Researcher: The starting design is an antibody Fv against the Hypervirulence associated protein TUDOR domain-containing protein from Deinococcus. How does it sit?

Target: MALKVGDHVKWKSHGGEARGRVVQVAHTDGEVGGFHYRASRDDPRSIVELQDGKHAAHTGEALTKVE

Starting design: VH: EVQLQQSGAELVRPGASVKLSCKASGYTDTGFIFHWVKQTPVHGLEWIGAIFLESGNPVYNQKFKGKATLTADISSTTAYMELRSLTSEDSAVYFCISVKITSITRYWGQGTTLTVSS VL: DIVMTQSPSSLAVSAGEKVTLSCKSSQSLFDEEDGDNQLAWYQQKPGLSPTLLIYWASTRFSGVPDRFTGSGSGTDFTLTITSVQAEDLAVYYCKQSIDDPTFGGGTKLEIK

A model of the two together, with the target as the first chain:
């Protein structure tokens, strides 16, 4: 499922279900919040902001869009 | 080309507060996170926290909660860090760093020297 | 917090020599989702801001000379500089970013 900026998403994290908002989609390697993520055109990363202000980078497969 | 200009050196007394600034120029969007790092000869580099310019939502190293407050102004592309209840332990060089969230592009400010002297 | 321990704290070598710097973390830096170690090396020359040398433990940042080689995984990491140059005079920091970033104490490299 294609994700776009502004989508609200959830995913499995270490402490249970996490939620956030997609703030960008990356198609090249990058860094968010100190974390170096791997990305390409064929394997992009959605950059999400959590409610606490932290950021994460996840594959589309790891994320579920919420209504 | 993005450039970061940090505010000038500060000499302050214990117990006071100070607000440091980090102005970015050359931005074409708001997809940048500003990090703040403290550097001392004894402890080296310590991450203080970060703030996403677009949302204004900060995140802090637990060690610096209560000491540092991060804010940002989208219209001027400026990040701010306020340090309160200053002691000699707060004397350091403070760097701001901006990172574009979709690339490995990192820009460092020149550092601001803070001296807390009684 | 994840504690990063660097050794040695300082060393002096002659130009052309090989040096090996150690960085150890209190927890694994391996990220299972991407399969990468979240370990970076920074170089700080006197009077300047730090610059990124290595990320993902072994990937050289753009423009970094081949004489800088990062290796290791999990909790044990090494930066090797082959044929040290005069311009390599700096403090070298490792940094983890599997969680909130923490830095090692640094290794000061001097050229005799």
């Amino acid at each position: 499922m294609a994700l776009k900026v502004g989508d609200h998403v959830k995913w499995k994290s270490h402490g249970g279900e996490a939620r956030g908002r997609v703030v960008q989609v990356a198609h090249t390697d990058g860094e968010v919040g100190g974390f170096h993520y791997r990305a390409s055109r064929d394997d992009p990363r959605s950059i999400v902001e959590l409610q606490d202000g932290k950021h994460a980078a996840h594959t589309g497969e790891a994320l579920t869009k919420v209504e | 080309e993005v450039q970061l200009q940090q505010s000038g050196a500060e000499l302050v007394r214990p117990g006071a507060s100070v607000k440091l600034s980090c102005k970015a120029s050359g931005y074409t969007d708001t997809g940048f996170i500003f990090h703040w790092v403290k550097q001392t000869p004894v402890h080296g580099l310590e991450w203080i926290g970060a703030i996403f310019l677009e949302s204004g939502n900060p995140v802090y190293n637990q060690k610096f909660k209560g000491k540092a407050t991060l804010t940002a102004d989208i219209s001027s592309t400026t990040a701010y860090m306020e340090l309160r209840s200053l002691t000699s332990e707060d004397s350091a060089v403070y760097f701001c760093i901006s990172v574009k969230i979709t690339s490995i592009t990192r820009y460092w400010g020149q550092g601001t020297t803070l001296t807390v002297s009684s | 917090d994840i504690v990063m321990t660097q050794s040695p704290s300082s060393l002096a070598v002659s130009a052309g020599e090989k040096v090996t710097l150690s960085c150890k973390s209190s927890q694994s830096l391996f990220d299972e989702e991407d399969g990468d170690n979240q370990l970076a090396w920074y170089q700080q020359k006197p009077g300047l801001s730090p610059t990124l040398l290595i990320y993902w433990a072994s990937t050289r940042f753009s423009g970094v000379p081949d004489r800088f080689t990062g290796s290791g995984s999990g909790t044990d990491f090494t930066l090797t500089i082959t044929s040290v140059q005069a311009e390599d005079l700096a403090v070298y920091y490792c940094k983890q970013s599997i969680d909130d970033p923490t830095f090692g104490g640094g290794t000061k490299l001097e050229i005799k």

Modeller: All structures and binding effects here are computed, not measured. Numbering is sequential along each chain; H: and L: mark the binder's heavy and light chains, and unprefixed residues are the target's.

The Fv wraps around the stretch from T28 to R38. In CDR-H3, H:I101 nestles against Q24, V32 and I47, while H:R106 forms a salt bridge with E31. L:Q38, L:Y55 and L:W56 gather around H36, and H:F52 lies against V23 and H55. Acidic L:D34, L:D36 and L:D100 pair with R45, R38 and K54, respectively.

Researcher: Each round is compared with the working design, the best so far. Does H:F52I with L:Y55H impair binding?

Modeller: Yes, predicted binding is severely impaired. H:F52 loses the ring that covers V23 and H55, and framework residue L:Y55 gets a smaller, more polar ring beside H36. Lost aromatic packing may matter, but the variant has no reliable pose to inspect.

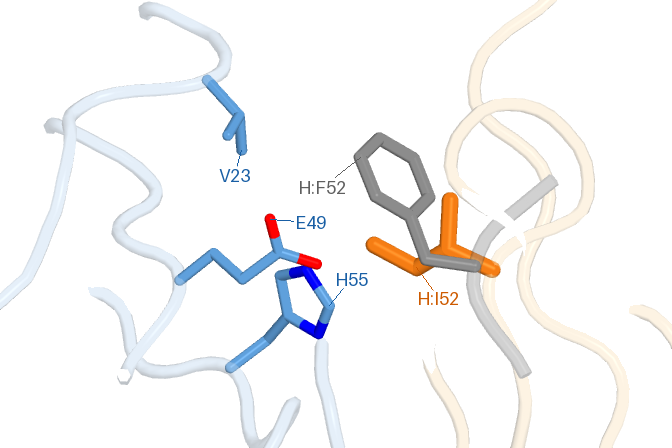
H:F52I beside V23, E49 and H55, with the old side chain gray, the new one orange and target residues blue. These views use one predicted model apiece and draw its polar contacts as dashes; the description keeps to bonds found in a majority of the models.

Researcher: Is H:T102V with L:E33S a favourable change?

Modeller: No, it is predicted to be very unfavourable. H:T102 contacts Q24 and A26 and hydrogen-bonds through its backbone to T28; L:E33 hydrogen-bonds to H58. Valine lacks the hydroxyl and serine may fall short of H58, though the new contacts are uncertain.

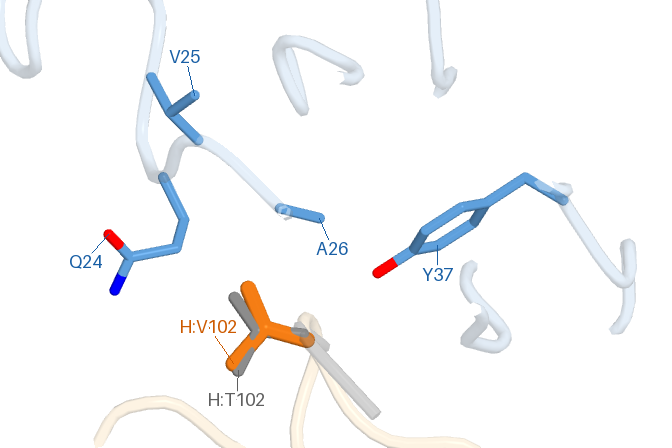
H:T102V with Q24, V25, A26 and Y37.

Researcher: Is H:V59L with H:T102R expected to increase affinity?

Modeller: No, a large decrease is expected. H:V59 rests against K54, and H:T102 against Q24 and A26. Both replacements are bulkier, so crowding is plausible, but the complex cannot be modelled with confidence.

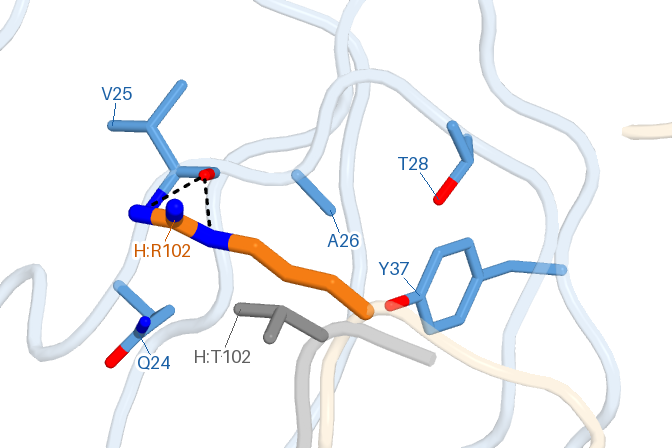
H:T102R with Q24, A26, T28 and Y37.

Researcher: Does L:S97L alone impair binding?

Modeller: Yes, predicted binding is weaker. This CDR-L3 serine sits against G34 and hydrogen-bonds to its backbone. Glycine allows a close approach, and leucine, which has no hydroxyl, is probably too large for it. The resulting pose is uncertain.

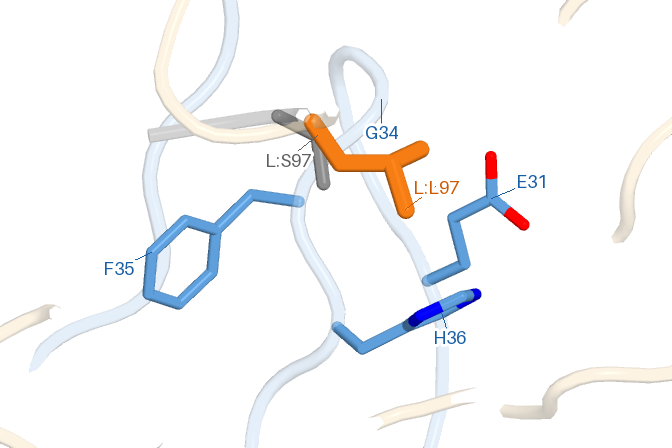
L:S97L with E31, G34, F35 and H36.

Researcher: Would H:F52Y with H:S55K be favourable?

Modeller: No, the prediction is strongly unfavourable. Tyrosine adds a hydroxyl to the ring against V23 and H55, and lysine replaces a short hydrogen-bond partner of E49. Lysine could in principle pair with that glutamate, but no dependable pose supports this.

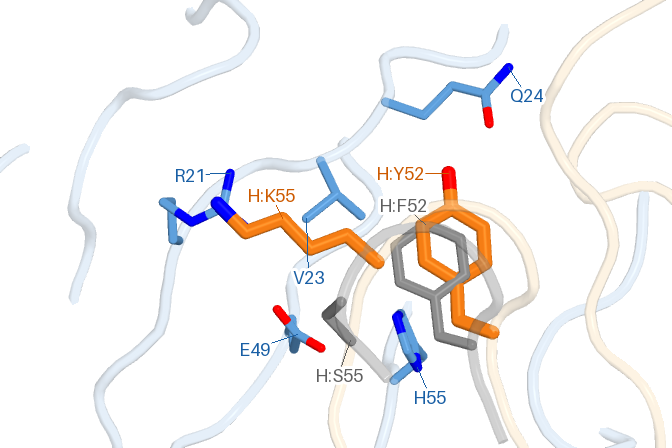
H:F52Y and H:S55K with R21, V23, E49 and H55.

Researcher: Should H:F52H with H:V59L raise affinity?

Modeller: No, a steep fall is expected. These CDR-H2 positions cover V23, H55 and K54. A more polar ring and a longer aliphatic chain may fit that surface poorly, although their placement is unresolved.

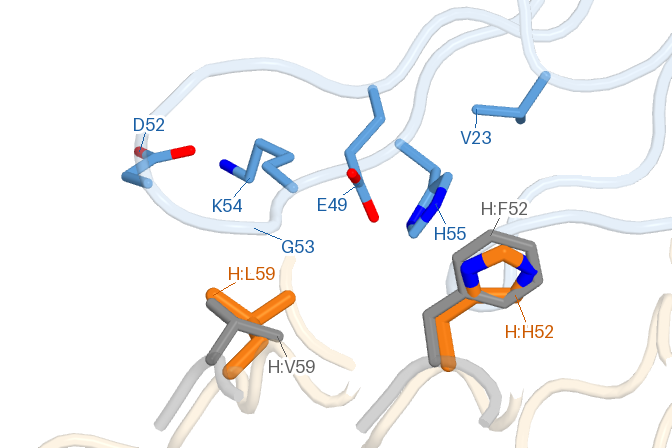
H:F52H and H:V59L with V23, G53, K54 and H55.

Researcher: Does H:F52M with L:Y55G weaken binding?

Modeller: Yes, greatly, in the prediction. Methionine offers no flat face to V23 and H55, and glycine removes the side chain that meets H36. Either loss could matter; no trustworthy pose emerges.

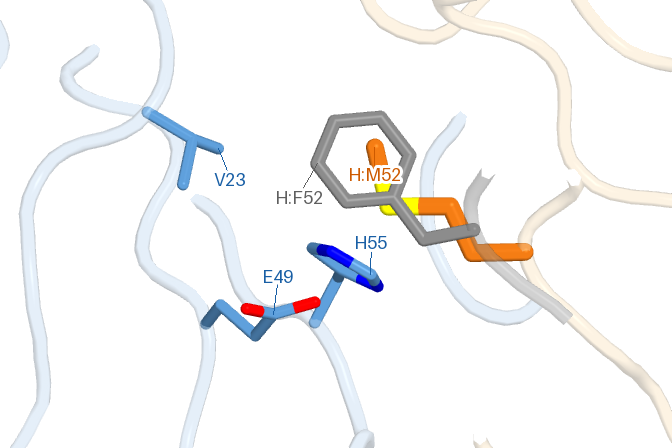
H:F52M with V23, E49 and H55.

Researcher: Are H:I101L, H:S103N and L:W56R favourable together?

Modeller: No, they are computed to be highly unfavourable. H:I101 fits against Q24, V32 and I47, H:S103 bonds backbone to backbone with E31, and L:W56 spans D29, H36, Y37 and R38. Arginine may substitute badly for that broad ring beside positive R38, but the new arrangement is unclear and no replacement is isolated.

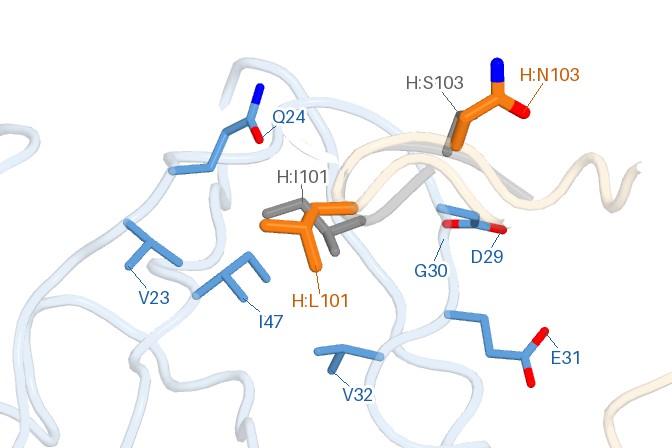
H:I101L and H:S103N with Q24, E31, V32 and I47.

Researcher: Is higher affinity expected from H:P58N with H:S103F?

Modeller: No, much lower affinity is expected. H:P58 only grazes D52 and G53, and the bond from H:S103 to E31 uses backbone atoms. Altered loop shape is a possible cause, with no reliable structure to confirm it.

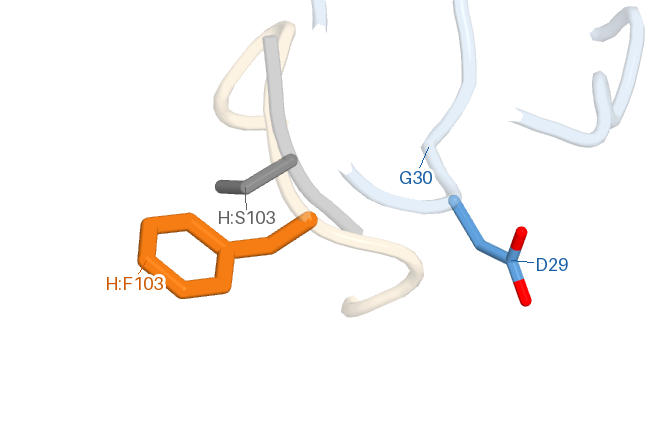
H:S103F with D29 and G30.

Researcher: Does H:K100H impair binding?

Modeller: No, it greatly improves predicted binding and enters the working design. Both lysine and histidine merely brush E31, so the contacts do not explain the gain. An effect on the shape of CDR-H3 is conceivable.

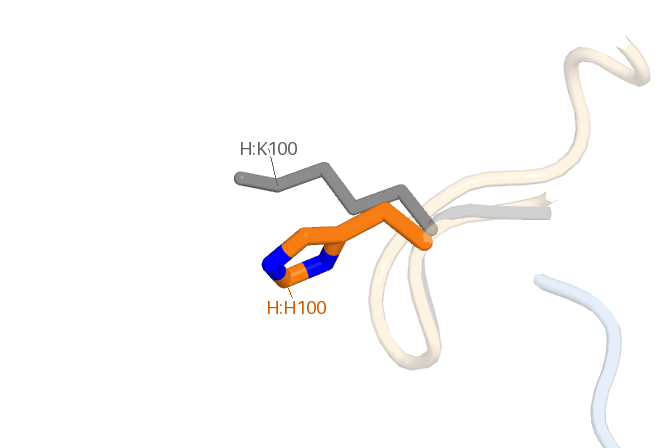
H:K100H, with no target residue close enough to be drawn.

Researcher: Is the combination of H:R106N, L:W56E and L:I98F favourable?

Modeller: No, it is modelled as very unfavourable. It removes the arginine paired with E31 and the tryptophan spanning D29 and H36 to R38, and enlarges a residue that skims F35. Glutamate near D29 could add repulsion, but the pose is uncertain and the causes are inseparable.

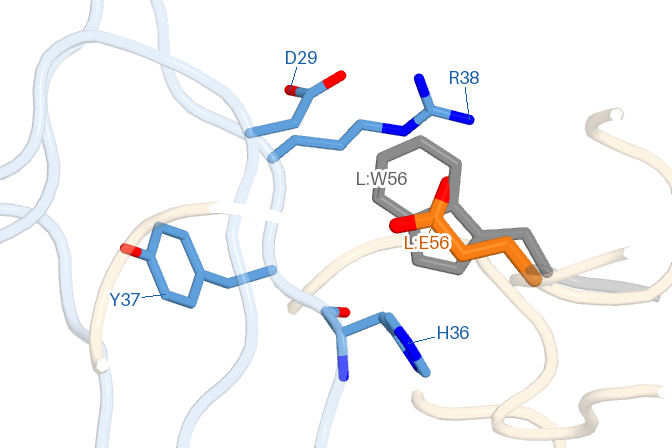
L:W56E, laid onto the earlier design's pose, with D29, H36, Y37 and R38.

Researcher: Would H:I33L with H:I104T increase affinity?

Modeller: No, a large drop is expected. H:I33 contacts H55, while H:I104 lies against G30 and H36. Leucine moves a branch point, and threonine is smaller and more polar. Without a dependable pose, this round cannot say which matters.

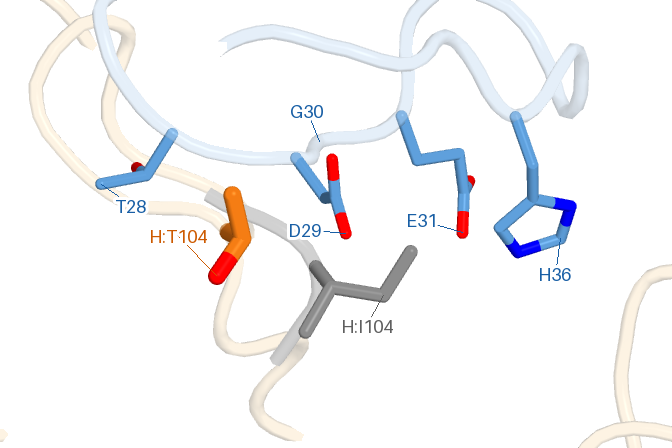
H:I104T, laid onto the earlier design's pose, with D29, G30, E31 and H36.

Researcher: Does L:S97D harm binding?

Modeller: Yes, predicted binding suffers badly. Aspartate cannot be placed confidently, but it would bring bulk and charge to where serine meets the G34 backbone. Together with the leucine result, this suggests a tight site suited to a small, neutral hydrogen-bonding residue.

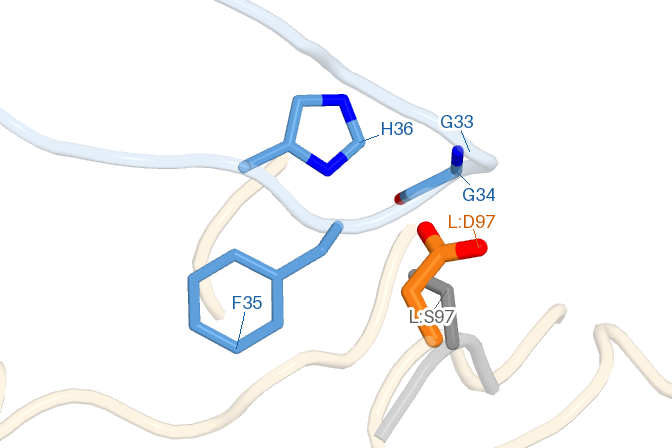
L:S97D, laid onto the earlier design's pose, with G33, G34, F35 and H36.

Researcher: Is H:G31N with L:P101V a favourable change?

Modeller: Yes, it is predicted to be favourable, and both join the working design. H:N31 lightly touches V23 and Q24, where glycine has no lasting contact. L:V101 brushes G33, as proline does, and also G34. Elsewhere, L:D34 gains a hydrogen bond to the R38 backbone and H:N57 loses its bond to E49. The benefit may come from the interface resettling.

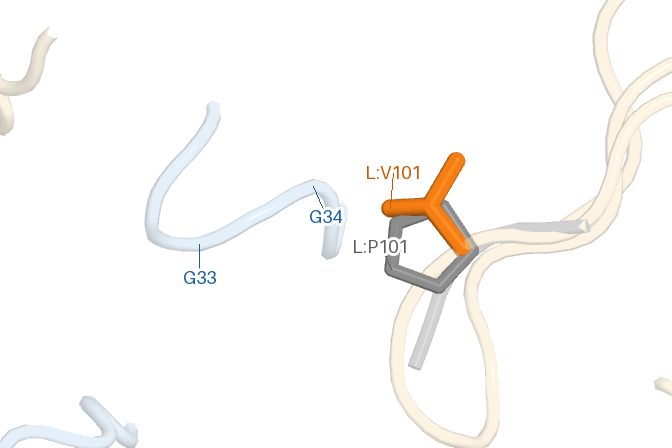
L:P101V with G33 and G34.

Researcher: Are H:F52T, L:D34Q and L:W56D expected to raise affinity?

Modeller: No, a sharp decrease is expected. The rings facing V23 and H55 and the H36 region disappear, as does the charge pairing L:D34 with R45. Any of these losses could contribute; the new contacts are unresolved.

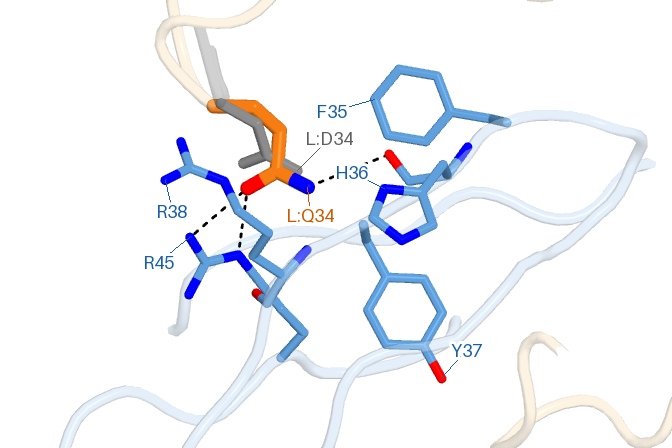
L:D34Q with F35, Y37, R38 and R45.

Researcher: Do H:N31W, H:F52L and H:S103R impair binding?

Modeller: Yes, predicted binding is far weaker. Tryptophan makes fuller contact with V23 and Q24 than asparagine, and leucine still meets V23 and H55. However, H:R103 loses serine's backbone bond to E31 and only skims that region. Packing of H:I101 against V23 and H:R106 against E31 also goes. These losses may outweigh the gains, which include hydrogen bonds to Q51 and T28.

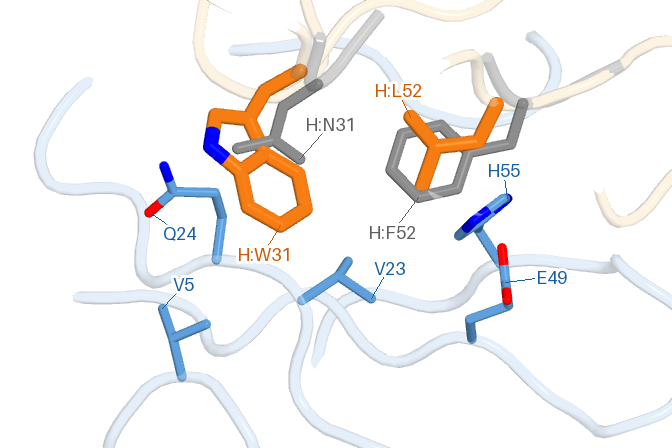
H:F52L and H:N31W with V23, Q24, E49 and H55.

Researcher: Would H:F32V, H:I104T and H:R106Q be favourable?

Modeller: Yes, the prediction is favourable, and all enter the working design. H:Q106 hydrogen-bonds to E31 in place of arginine's salt bridge and packing, so a positive charge there seems dispensable. H:T104 lies against D29 and G30 instead of G30 and H36. Neither H:F32 nor H:V32 holds a target contact. Meanwhile H:I33 reaches V32, H:N57 regains E49 and H:I101 leaves V23.

No single replacement earns the credit, but the earlier setback with H:I104T may reflect its partner, H:I33L, or the different background.

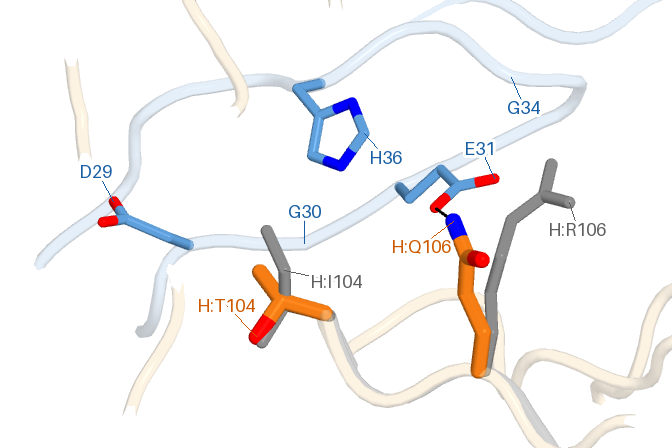
H:I104T and H:R106Q with D29, G30, E31 and H36.

Researcher: Should H:I33F, H:T102N and L:D99V increase affinity?

Modeller: No, a decrease is expected. H:F33 keeps V32 and H55 and adds G33. H:N102 keeps Q24 and gives up A26, hydrogen-bonding to Y37 and, through its backbone, to T28. L:V99 loses aspartate's faint contact with K54. Elsewhere, H:I101 gains a backbone bond to E31, but H:T104 leaves G30 and the salt bridge from L:D100 to K54 breaks, which may cost more than the new bonds return.

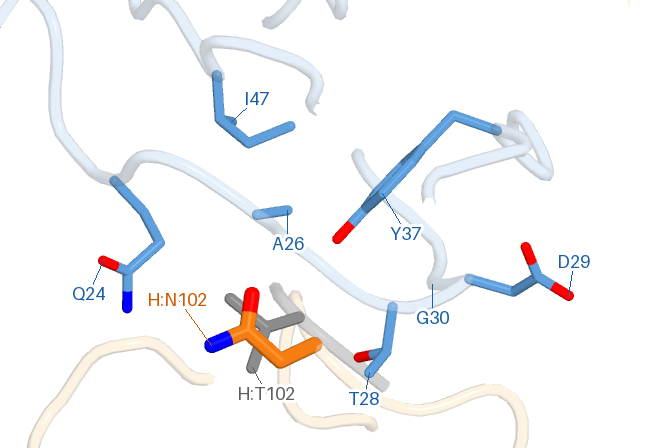
H:T102N with Q24, A26, T28 and Y37.

Researcher: Which design is best overall?

Modeller: The one carrying H:G31N, H:F32V, H:K100H, H:I104T, H:R106Q and L:P101V. Its predicted binding is far better than the starting design's, and its interface is modelled with confidence.

Final design: VH: EVQLQQSGAELVRPGASVKLSCKASGYTDTNVIFHWVKQTPVHGLEWIGAIFLESGNPVYNQKFKGKATLTADISSTTAYMELRSLTSEDSAVYFCISVHITSTTQYWGQGTTLTVSS VL: DIVMTQSPSSLAVSAGEKVTLSCKSSQSLFDEEDGDNQLAWYQQKPGLSPTLLIYWASTRFSGVPDRFTGSGSGTDFTLTITSVQAEDLAVYYCKQSIDDVTFGGGTKLEIK

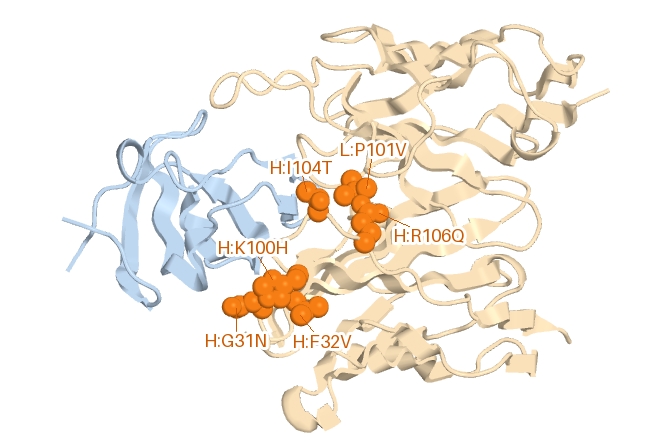
The whole final complex, with the target pale blue, the binder pale orange and side chains that differ from the start as orange spheres.

Researcher: What does this target want from a binder?

Modeller: The predictions favour aromatic faces at H:F52, against V23 and H55, and at L:Y55 and L:W56, around H36. They favour branched hydrophobic residues at H:I33 and H:I101, and compact ones at H:T102 and H:S103. Every round replacing these loses ground, though always with other replacements present. The evidence is more direct for a small serine at L:S97, against G34, and for histidine over lysine at H:H100, despite its scant contact.

Around that core, the favoured design keeps acidic L:D34, L:D36 and L:D100 opposite R45, R38 and K54. Neutral polar side chains serve the target's glutamates, with H:Q106 at E31 and H:S55 and H:N57 at E49. The predictions argue against stripping the contacting rings, putting bulk or charge at L:S97, placing large side chains at H:T102 or H:S103, and adding contacts at the expense of established ones.